Designing a nanobody against a DUF1617 family protein

An acidic protein surface with aromatic rings among its charges poses a double problem: a binder must cover the rings, yet leave the carboxylates either paired or in water. The target here, a DUF1617 family protein from Bacillaceae, offered such a site, with glutamates, tyrosines and a tryptophan spread over helices and loops. The binder was a 113-residue nanobody.

Target sequence: MKIAIENGKLVGCISVLEKLQIKGLKSIHRTRLANILIENLKRVSKEEEQLKKDHSKKDEKGEAIVIDGKYDVEDMDALKEDMDKFLKETVVIEGGDSPVFLKSVKQSLEESEVEWVGKESYDYAYLYEAFENSENPKEENK

Starting nanobody: QVQLQESGGGLVQAGGSLRLSCAASGNKSDFNYLGWYRQAPGKEREFVAAILRGGVKLYADSVKGRFTISRDNAKNTVYLQMNSLKPEDTAVYYCASPRRKYWGQGTQVTVSS

Predicted structure:
Amino acid sequence: MKIAIENGKLVGCISVLEKLQIKGLKSIHRTRLANILIENLKRVSKEEEQLKKDHSKKDEKGEAIVIDGKYDVEDMDALKEDMDKFLKETVVIEGGDSPVFLKSVKQSLEESEVEWVGKESYDYAYLYEAFENSENPKEENK
Amino acid sequence: QVQLQESGGGLVQAGGSLRLSCAASGNKSDFNYLGWYRQAPGKEREFVAAILRGGVKLYADSVKGRFTISRDNAKNTVYLQMNSLKPEDTAVYYCASPRRKYWGQGTQVTVSS
């Protein structure tokens, strides 16, 4: 089993996992996935920072200029275009030789008694569909 | 192939209640969750509520506490109980399969002042 999660969705997916009210081995499996996503979020945050620096005006030493704690972006539309593409790139998570922990997490999502509301509903649906896509590949609309 | 059939719409006064039904038929893997969406005139379709086969429930902020979603897996039918209806709930309500691949024909809900 492999699941794909967009860079821009990592925070929401982590939040959903942390709200699951589970114990024991199910909680270990949930925490394992959450930690994988957190490590990817750390990488994504560094790469976002680099994109902002690359789009910023440079000083005499080639360093990105910072004004009032913000990068002095040369072309905001160009940055937005790169950032939008980057945030839609996916992280692939694999269960190794045995997909037991990913199947365990999917089951915990299905058995949850949490009522998901507003933004949490969208985050839950996104994560759940990532598991569904892995097990039941959907025909592409062409 | 999936067929979704909504029923239960109508005209009701503000503060009233309606119960919508969505009967589903076809491939069961396309019913792992079903959702309700609505579209008011001049607006985009918006999410209302969804329920998974296992009973997990999802709600929009605007309907929490007033609407309750439920399902009968034996009948492949999802229900939306709408209480304390407001004029802003006026819309065509659609049932949708996962990823909105299949839609029902819609049922009109009109809430008068």

All structures and effects on binding described here were a prediction model's estimates, presumably reasonable but never measured. Residues are numbered sequentially along each chain, not by an antibody scheme.

In the starting model, the nanobody's CDR2 loop ran alongside the target loop carrying Trp116 and Gly118, while CDR1 and CDR3 faced the helix bearing Tyr128, Glu129 and Glu132. Each candidate was made from the best design so far, called the parent, and compared with it. Mutations always refer to the nanobody.

Candidate 1 combined Leu58Phe in CDR2 with Arg99Met in CDR3. Leu58 had rested against the target's Trp116 and Tyr124, while Arg99 had touched Glu129 and hydrogen-bonded to Asn133. The pair ranked far worse, and the starting design remained the parent. The model could not place this candidate reliably. A rigid ring may have crowded the target's aromatics, and methionine could not reproduce arginine's polar contacts, but the two effects could not be separated.

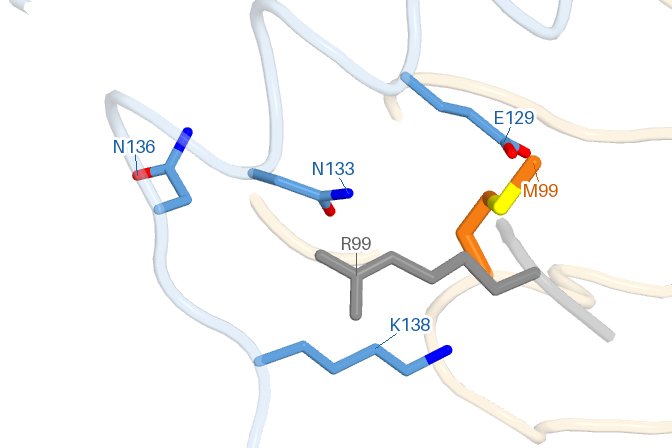
Arg99Met, overlaid on the parent's pose near target Glu129 and Asn133, with the old side chain gray, the new one orange and target residues blue. The close-ups each come from a single predicted structure, whose polar contacts are dashed; the text follows the consensus of the predictions, so the two can differ.

Candidate 2 carried Tyr33Phe in CDR1 and Leu58Ile. Tyr33 had lain against the target's Tyr128 and Glu129, hydrogen-bonding to the latter, and Leu58 had met Trp116 and Tyr124. By the model, this candidate was much less likely to bind, and it was dropped. No dependable pose emerged. Although both mutations looked conservative, one removed a hydroxyl and the other moved a branch next to the backbone; either could have spoiled the fit.

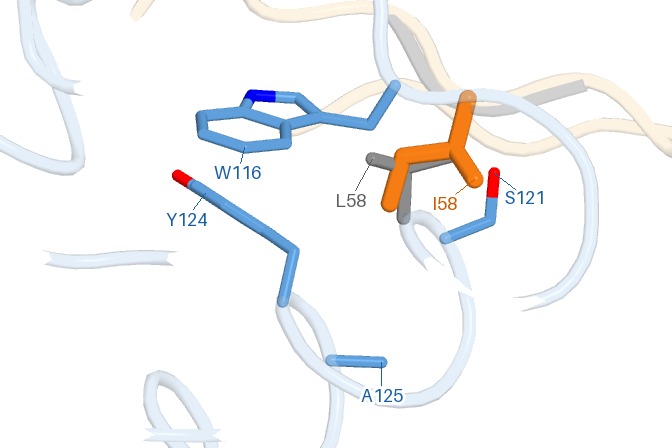
Leu58Ile, overlaid on the parent's pose, with target Trp116, Ser121, Tyr124 and Ala125.

Candidate 3 paired Tyr59Phe in CDR2 with Arg99His. The backbone of Tyr59 had hydrogen-bonded to the target's Trp116, Gly118 and Ser121, and Arg99 had met Glu129 and Asn133. Predicted affinity fell, so the parent stayed. The binding arrangement was again uncertain. Phenylalanine lacks tyrosine's hydroxyl, and histidine is shorter than arginine and mostly uncharged, but neither could be blamed individually.

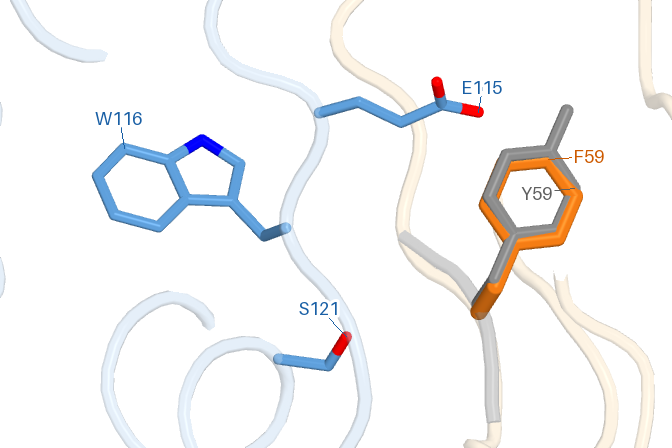
Tyr59Phe beside target Glu115, Trp116 and Ser121.

Candidate 4 made one mutation, Gly54Lys, in CDR2, where the glycine had only grazed the target's Glu110. Predicted affinity rose sharply, and this became the parent. The lysine lay against Glu110 and formed a salt bridge with it. The likely explanation was that a position without a side chain had gained both the reach and the charge to engage a nearby carboxylate.

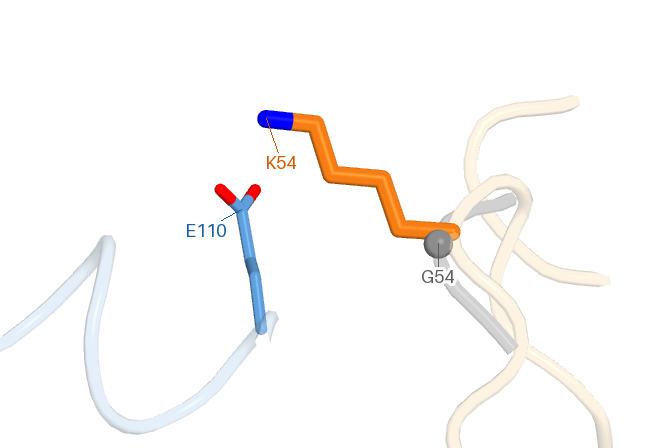
Gly54Lys and target Glu110.

Candidate 5 introduced Asn32His in CDR1, replacing a residue that had hydrogen-bonded to the target's Glu132. It ranked about level with the parent and was not kept. Histidine leaned against Tyr128 and Glu132 without that bond. Elsewhere, the nanobody's Arg99 gained a salt bridge to Glu129, and its Asp61 lost contact with Gly118. These exchanges apparently balanced out.

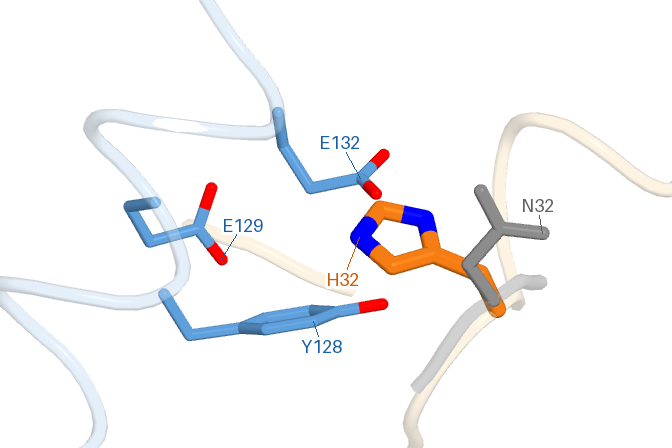
Asn32His with target Tyr128, Glu129 and Glu132.

Candidate 6 joined Leu58Met to Pro98Lys in CDR3. In the parent, Leu58 had touched the target's Trp116, Ser121 and Tyr124, whereas Pro98 had no lasting contact. Together the mutations were expected to help, and both were carried forward. Methionine kept the same three neighbors, and Lys98 formed a salt bridge with Glu132. The nanobody's Asn32 gained a hydrogen bond to Tyr128, although its Tyr33 lost hold of Tyr128 and Glu129. The added charge pair or methionine's flexibility could have explained the gain; neither mutation was tested alone.

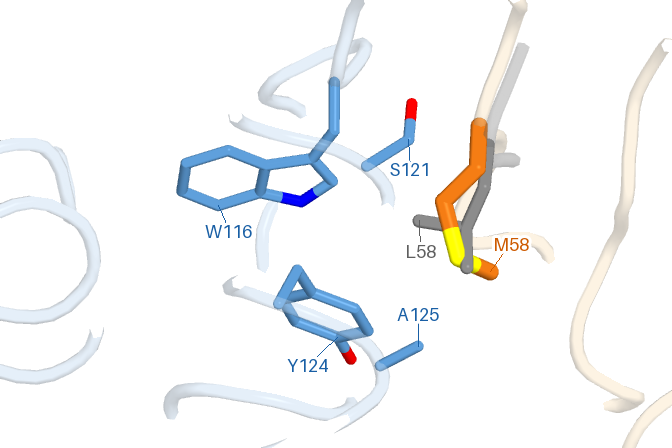
Leu58Met among target Trp116, Ser121, Tyr124 and Ala125.

Candidate 7 brought together Leu52Ile in CDR2 and Lys101Asn in CDR3. Leu52 had sat against the target's Tyr124 and Tyr128, and Lys101 had no persistent partner in this parent. The model judged the candidate more likely to bind, making it the new parent. Isoleucine touched Glu110 and Tyr128, while Asn101 stayed clear of the target. The nanobody's Arg99 gained a hydrogen bond to the backbone of Asn136, and Lys98 lost its bridge to Glu132. A better-seated CDR2 or a shift in CDR3 was plausible, but the credit belonged to the pair.

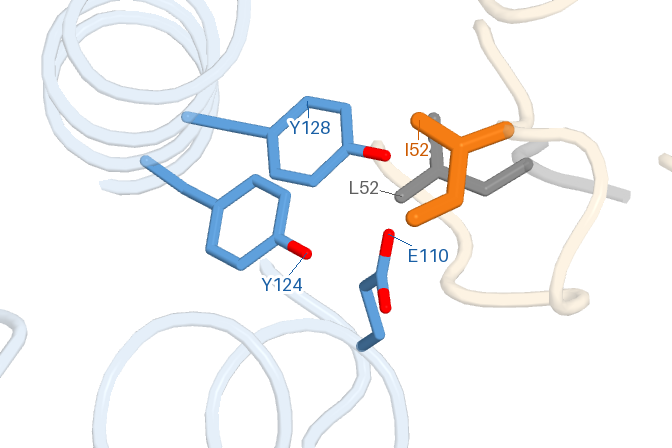
Leu52Ile with target Glu110, Tyr124 and Tyr128.

Candidate 8 tested Val56Phe in CDR2, where valine had nestled against the target's Glu110 and Tyr124. The mutation was expected to hurt badly and was discarded. The model found no convincing way to seat the nanobody. Probably the space suited a compact side chain and could not take a phenyl ring, despite the aromatic neighbor.

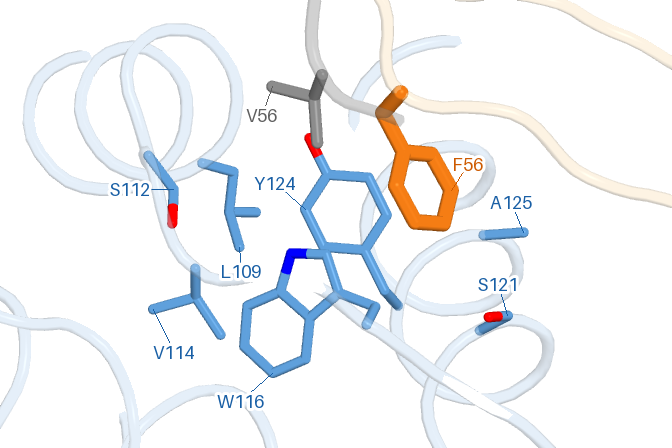
Val56Phe near target Leu109, Val114, Trp116 and Tyr124.

Candidate 9 was Arg99Lys. By then, the arginine formed a salt bridge with the target's Glu129, hydrogen-bonded to Asn133 and the Asn136 backbone, and touched Lys138. Predicted affinity hardly moved, and the parent was retained. Lysine merely brushed Glu129, while the nanobody's Met58 picked up contact with Ala125. Arginine's network thus seemed to be worth less than it looked, perhaps because water competes well for exposed polar groups.

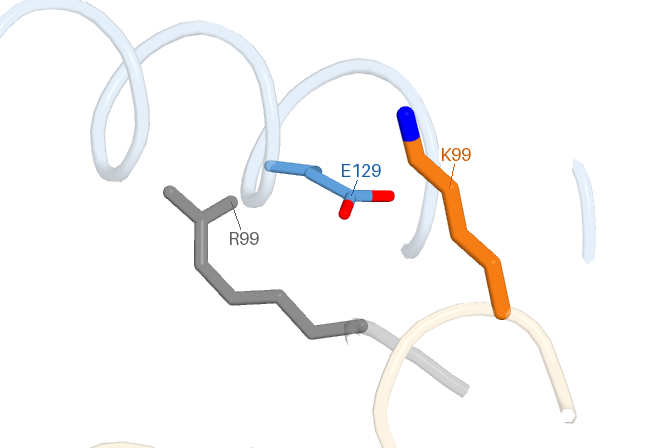
Arg99Lys near target Glu129, with the parent overlaid on the candidate's pose.

Candidate 10 made the mutation Tyr59Gly, at the residue whose backbone bonded to the target's Trp116, Gly118 and Ser121. It ranked worse and was set aside. Glycine preserved all those bonds, but the nanobody's framework residue Lys64 lost both its salt bridge to Glu115 and its contact with Val117. The tyrosine side chain may therefore have organized its surroundings, even though its direct bonds came from the backbone.

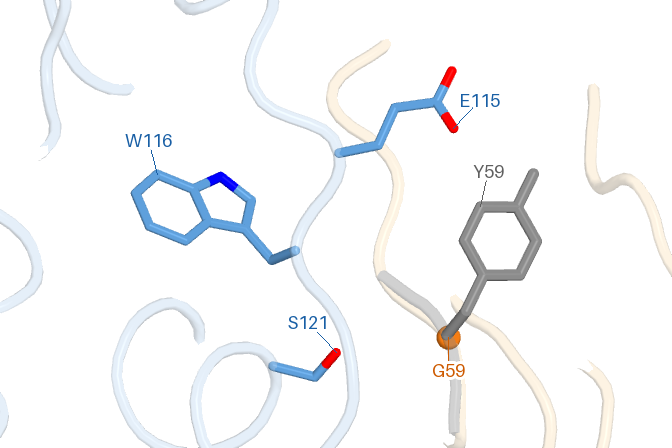
Tyr59Gly beside target Glu115, Trp116 and Ser121.

Candidate 11 combined Asn32Leu with Tyr59Leu. Asn32 had hydrogen-bonded to the target's Tyr128 and Glu132, and Tyr59 had supplied its backbone bonds to Trp116, Gly118 and Ser121. The model rated this candidate less likely to bind, leaving the parent in place. Leu32 touched Glu132 but made neither hydrogen bond. Leu59 kept the backbone bonds and touched Glu115, and Met58 reached Ala125, but Lys64 again lost its salt bridge. Either mutation could have been costly, though every replacement of Tyr59, even by phenylalanine, had appeared in a poorer candidate.

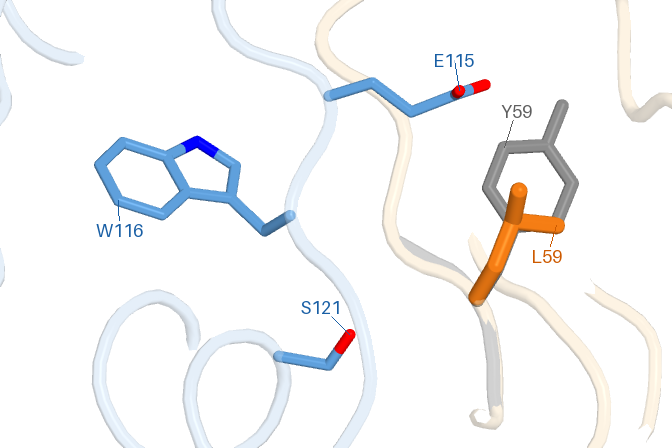
Tyr59Leu beside target Glu115, Trp116 and Ser121.

Candidate 12 coupled Asn32His to Val56Lys. The asparagine had bonded to the target's Tyr128 and Glu132, and the valine had fitted against Glu110 and Tyr124. Predicted affinity dropped steeply, and neither mutation was kept. No trustworthy pose was obtained. Since Asn32His had been neutral in an earlier parent, Val56Lys was the likelier cause. Like phenylalanine, lysine may have been too large here, whatever its attraction to Glu110.

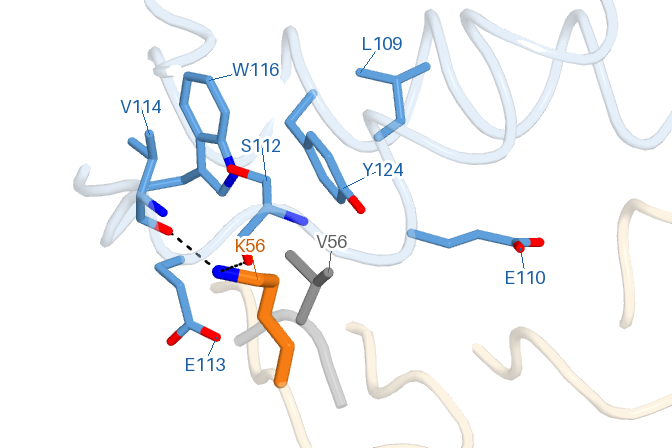
Val56Lys near target Glu110, Val114, Trp116 and Tyr124.

Candidate 13 carried Arg100Ser in CDR3, where arginine had made only glancing contact with the target's Glu139. This was expected neither to help nor to hurt, so the parent stood. Serine found no steady partner, and the nanobody's Met58 gained contact with Ala125. A charge so loosely engaged had presumably contributed little.

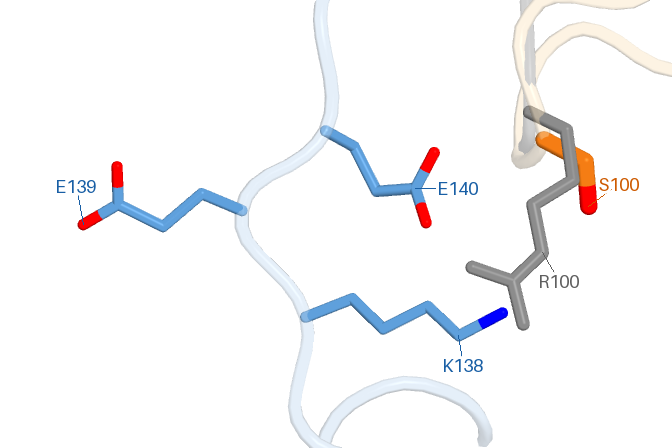
Arg100Ser near target Lys138, Glu139 and Glu140.

Candidate 14 combined Arg99Lys and Arg100Gly. Arg99 had engaged the target's Glu129, Asn133, Asn136 and Lys138, while Arg100 had skimmed Glu139. The ranking was essentially unchanged, as was the parent. Lys99 only just reached Asn136, and Gly100 made no lasting contact. However, the nanobody's Lys98 now lay against Glu129 and formed a salt bridge with it, suggesting that neighboring basic residues could stand in for one another.

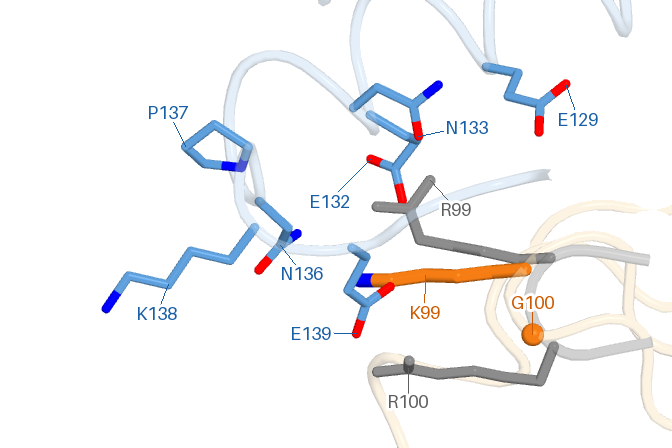
Arg99Lys and Arg100Gly with target Glu129, Asn133, Asn136 and Glu139.

Candidate 15 tried Arg99Tyr, replacing the same contacts with the target's Glu129, Asn133, Asn136 and Lys138. By the model, it was about as likely to bind as the parent, and it was not adopted. Tyrosine settled against Tyr128 and Glu129, while the nanobody's Lys98 touched Ala125 and took over the Glu129 salt bridge. Ring contact and this substitute charge pair probably offset the loss, so position 99 did not itself need a charge in this parent.

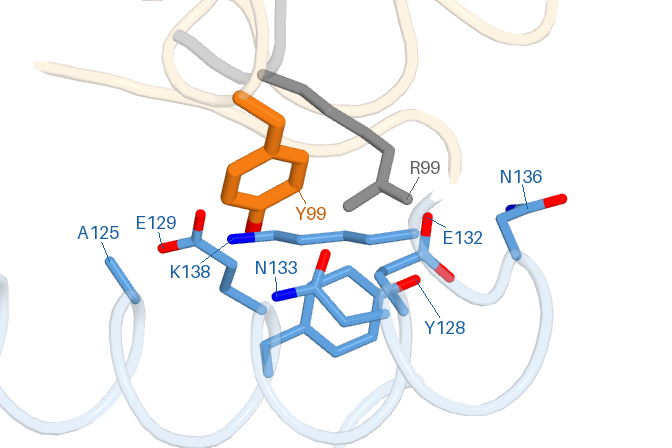
Arg99Tyr with target Tyr128, Glu129 and Asn133.

Candidate 16 introduced Phe31Leu in CDR1, at a position with no regular target contact. Predicted affinity held steady, and the parent was kept. Leucine also stayed away from the target, which probably explained the indifference.

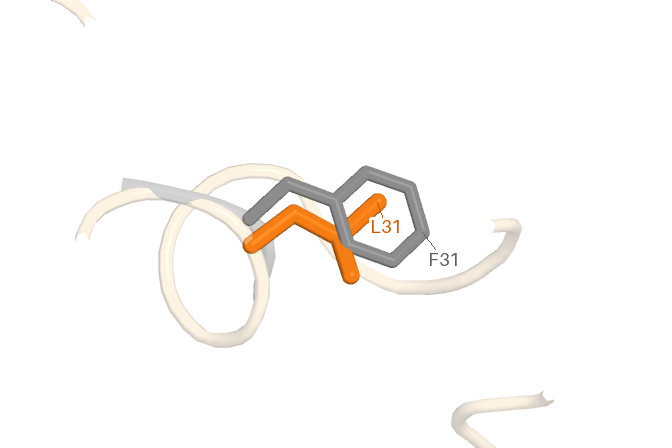
Phe31Leu, with no target residue close enough to be drawn.

The best design overall was candidate 7, which carried Leu52Ile, Gly54Lys, Leu58Met, Pro98Lys and Lys101Asn. It ranked far better than the start, and its interface was predicted with confidence.

Final nanobody: QVQLQESGGGLVQAGGSLRLSCAASGNKSDFNYLGWYRQAPGKEREFVAAIIRKGVKMYADSVKGRFTISRDNAKNTVYLQMNSLKPEDTAVYYCASKRRNYWGQGTQVTVSS

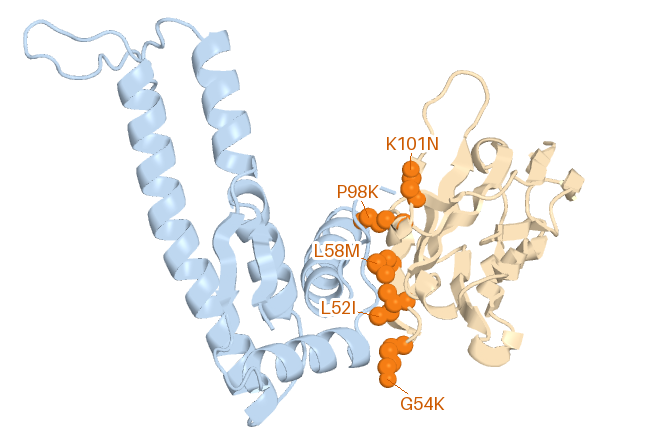
The final complex, with the target pale blue, the nanobody pale orange and the side chains that differ from the start as orange spheres.

Against this target, the predictions favored an interface built around CDR2. The backbones of the nanobody's Lys57 and Tyr59 paired with the target's Trp116–Gly118 loop, and tyrosine was the preferred side chain at 59. Aliphatic residues covered the target's aromatics: isoleucine at 52 against Tyr128, compact valine at 56 against Tyr124, and flexible methionine at 58 against Trp116 and Tyr124. Framework Phe47 covered Tyr122.

Around that core, the model favored lysine at 54 beside Glu110, the clearest single gain, although the final model showed contact without the salt bridge. It also favored keeping Lys64 paired with Glu115, and a polar residue at 32 facing Tyr128 and Glu132. A basic residue at 98 or 99 usually met Glu129, but positions 99, 100 and 31 tolerated change. The predictions argued against larger side chains at 56, even positive ones, and against replacing Tyr59, with more tentative warnings against phenylalanine or isoleucine at 58.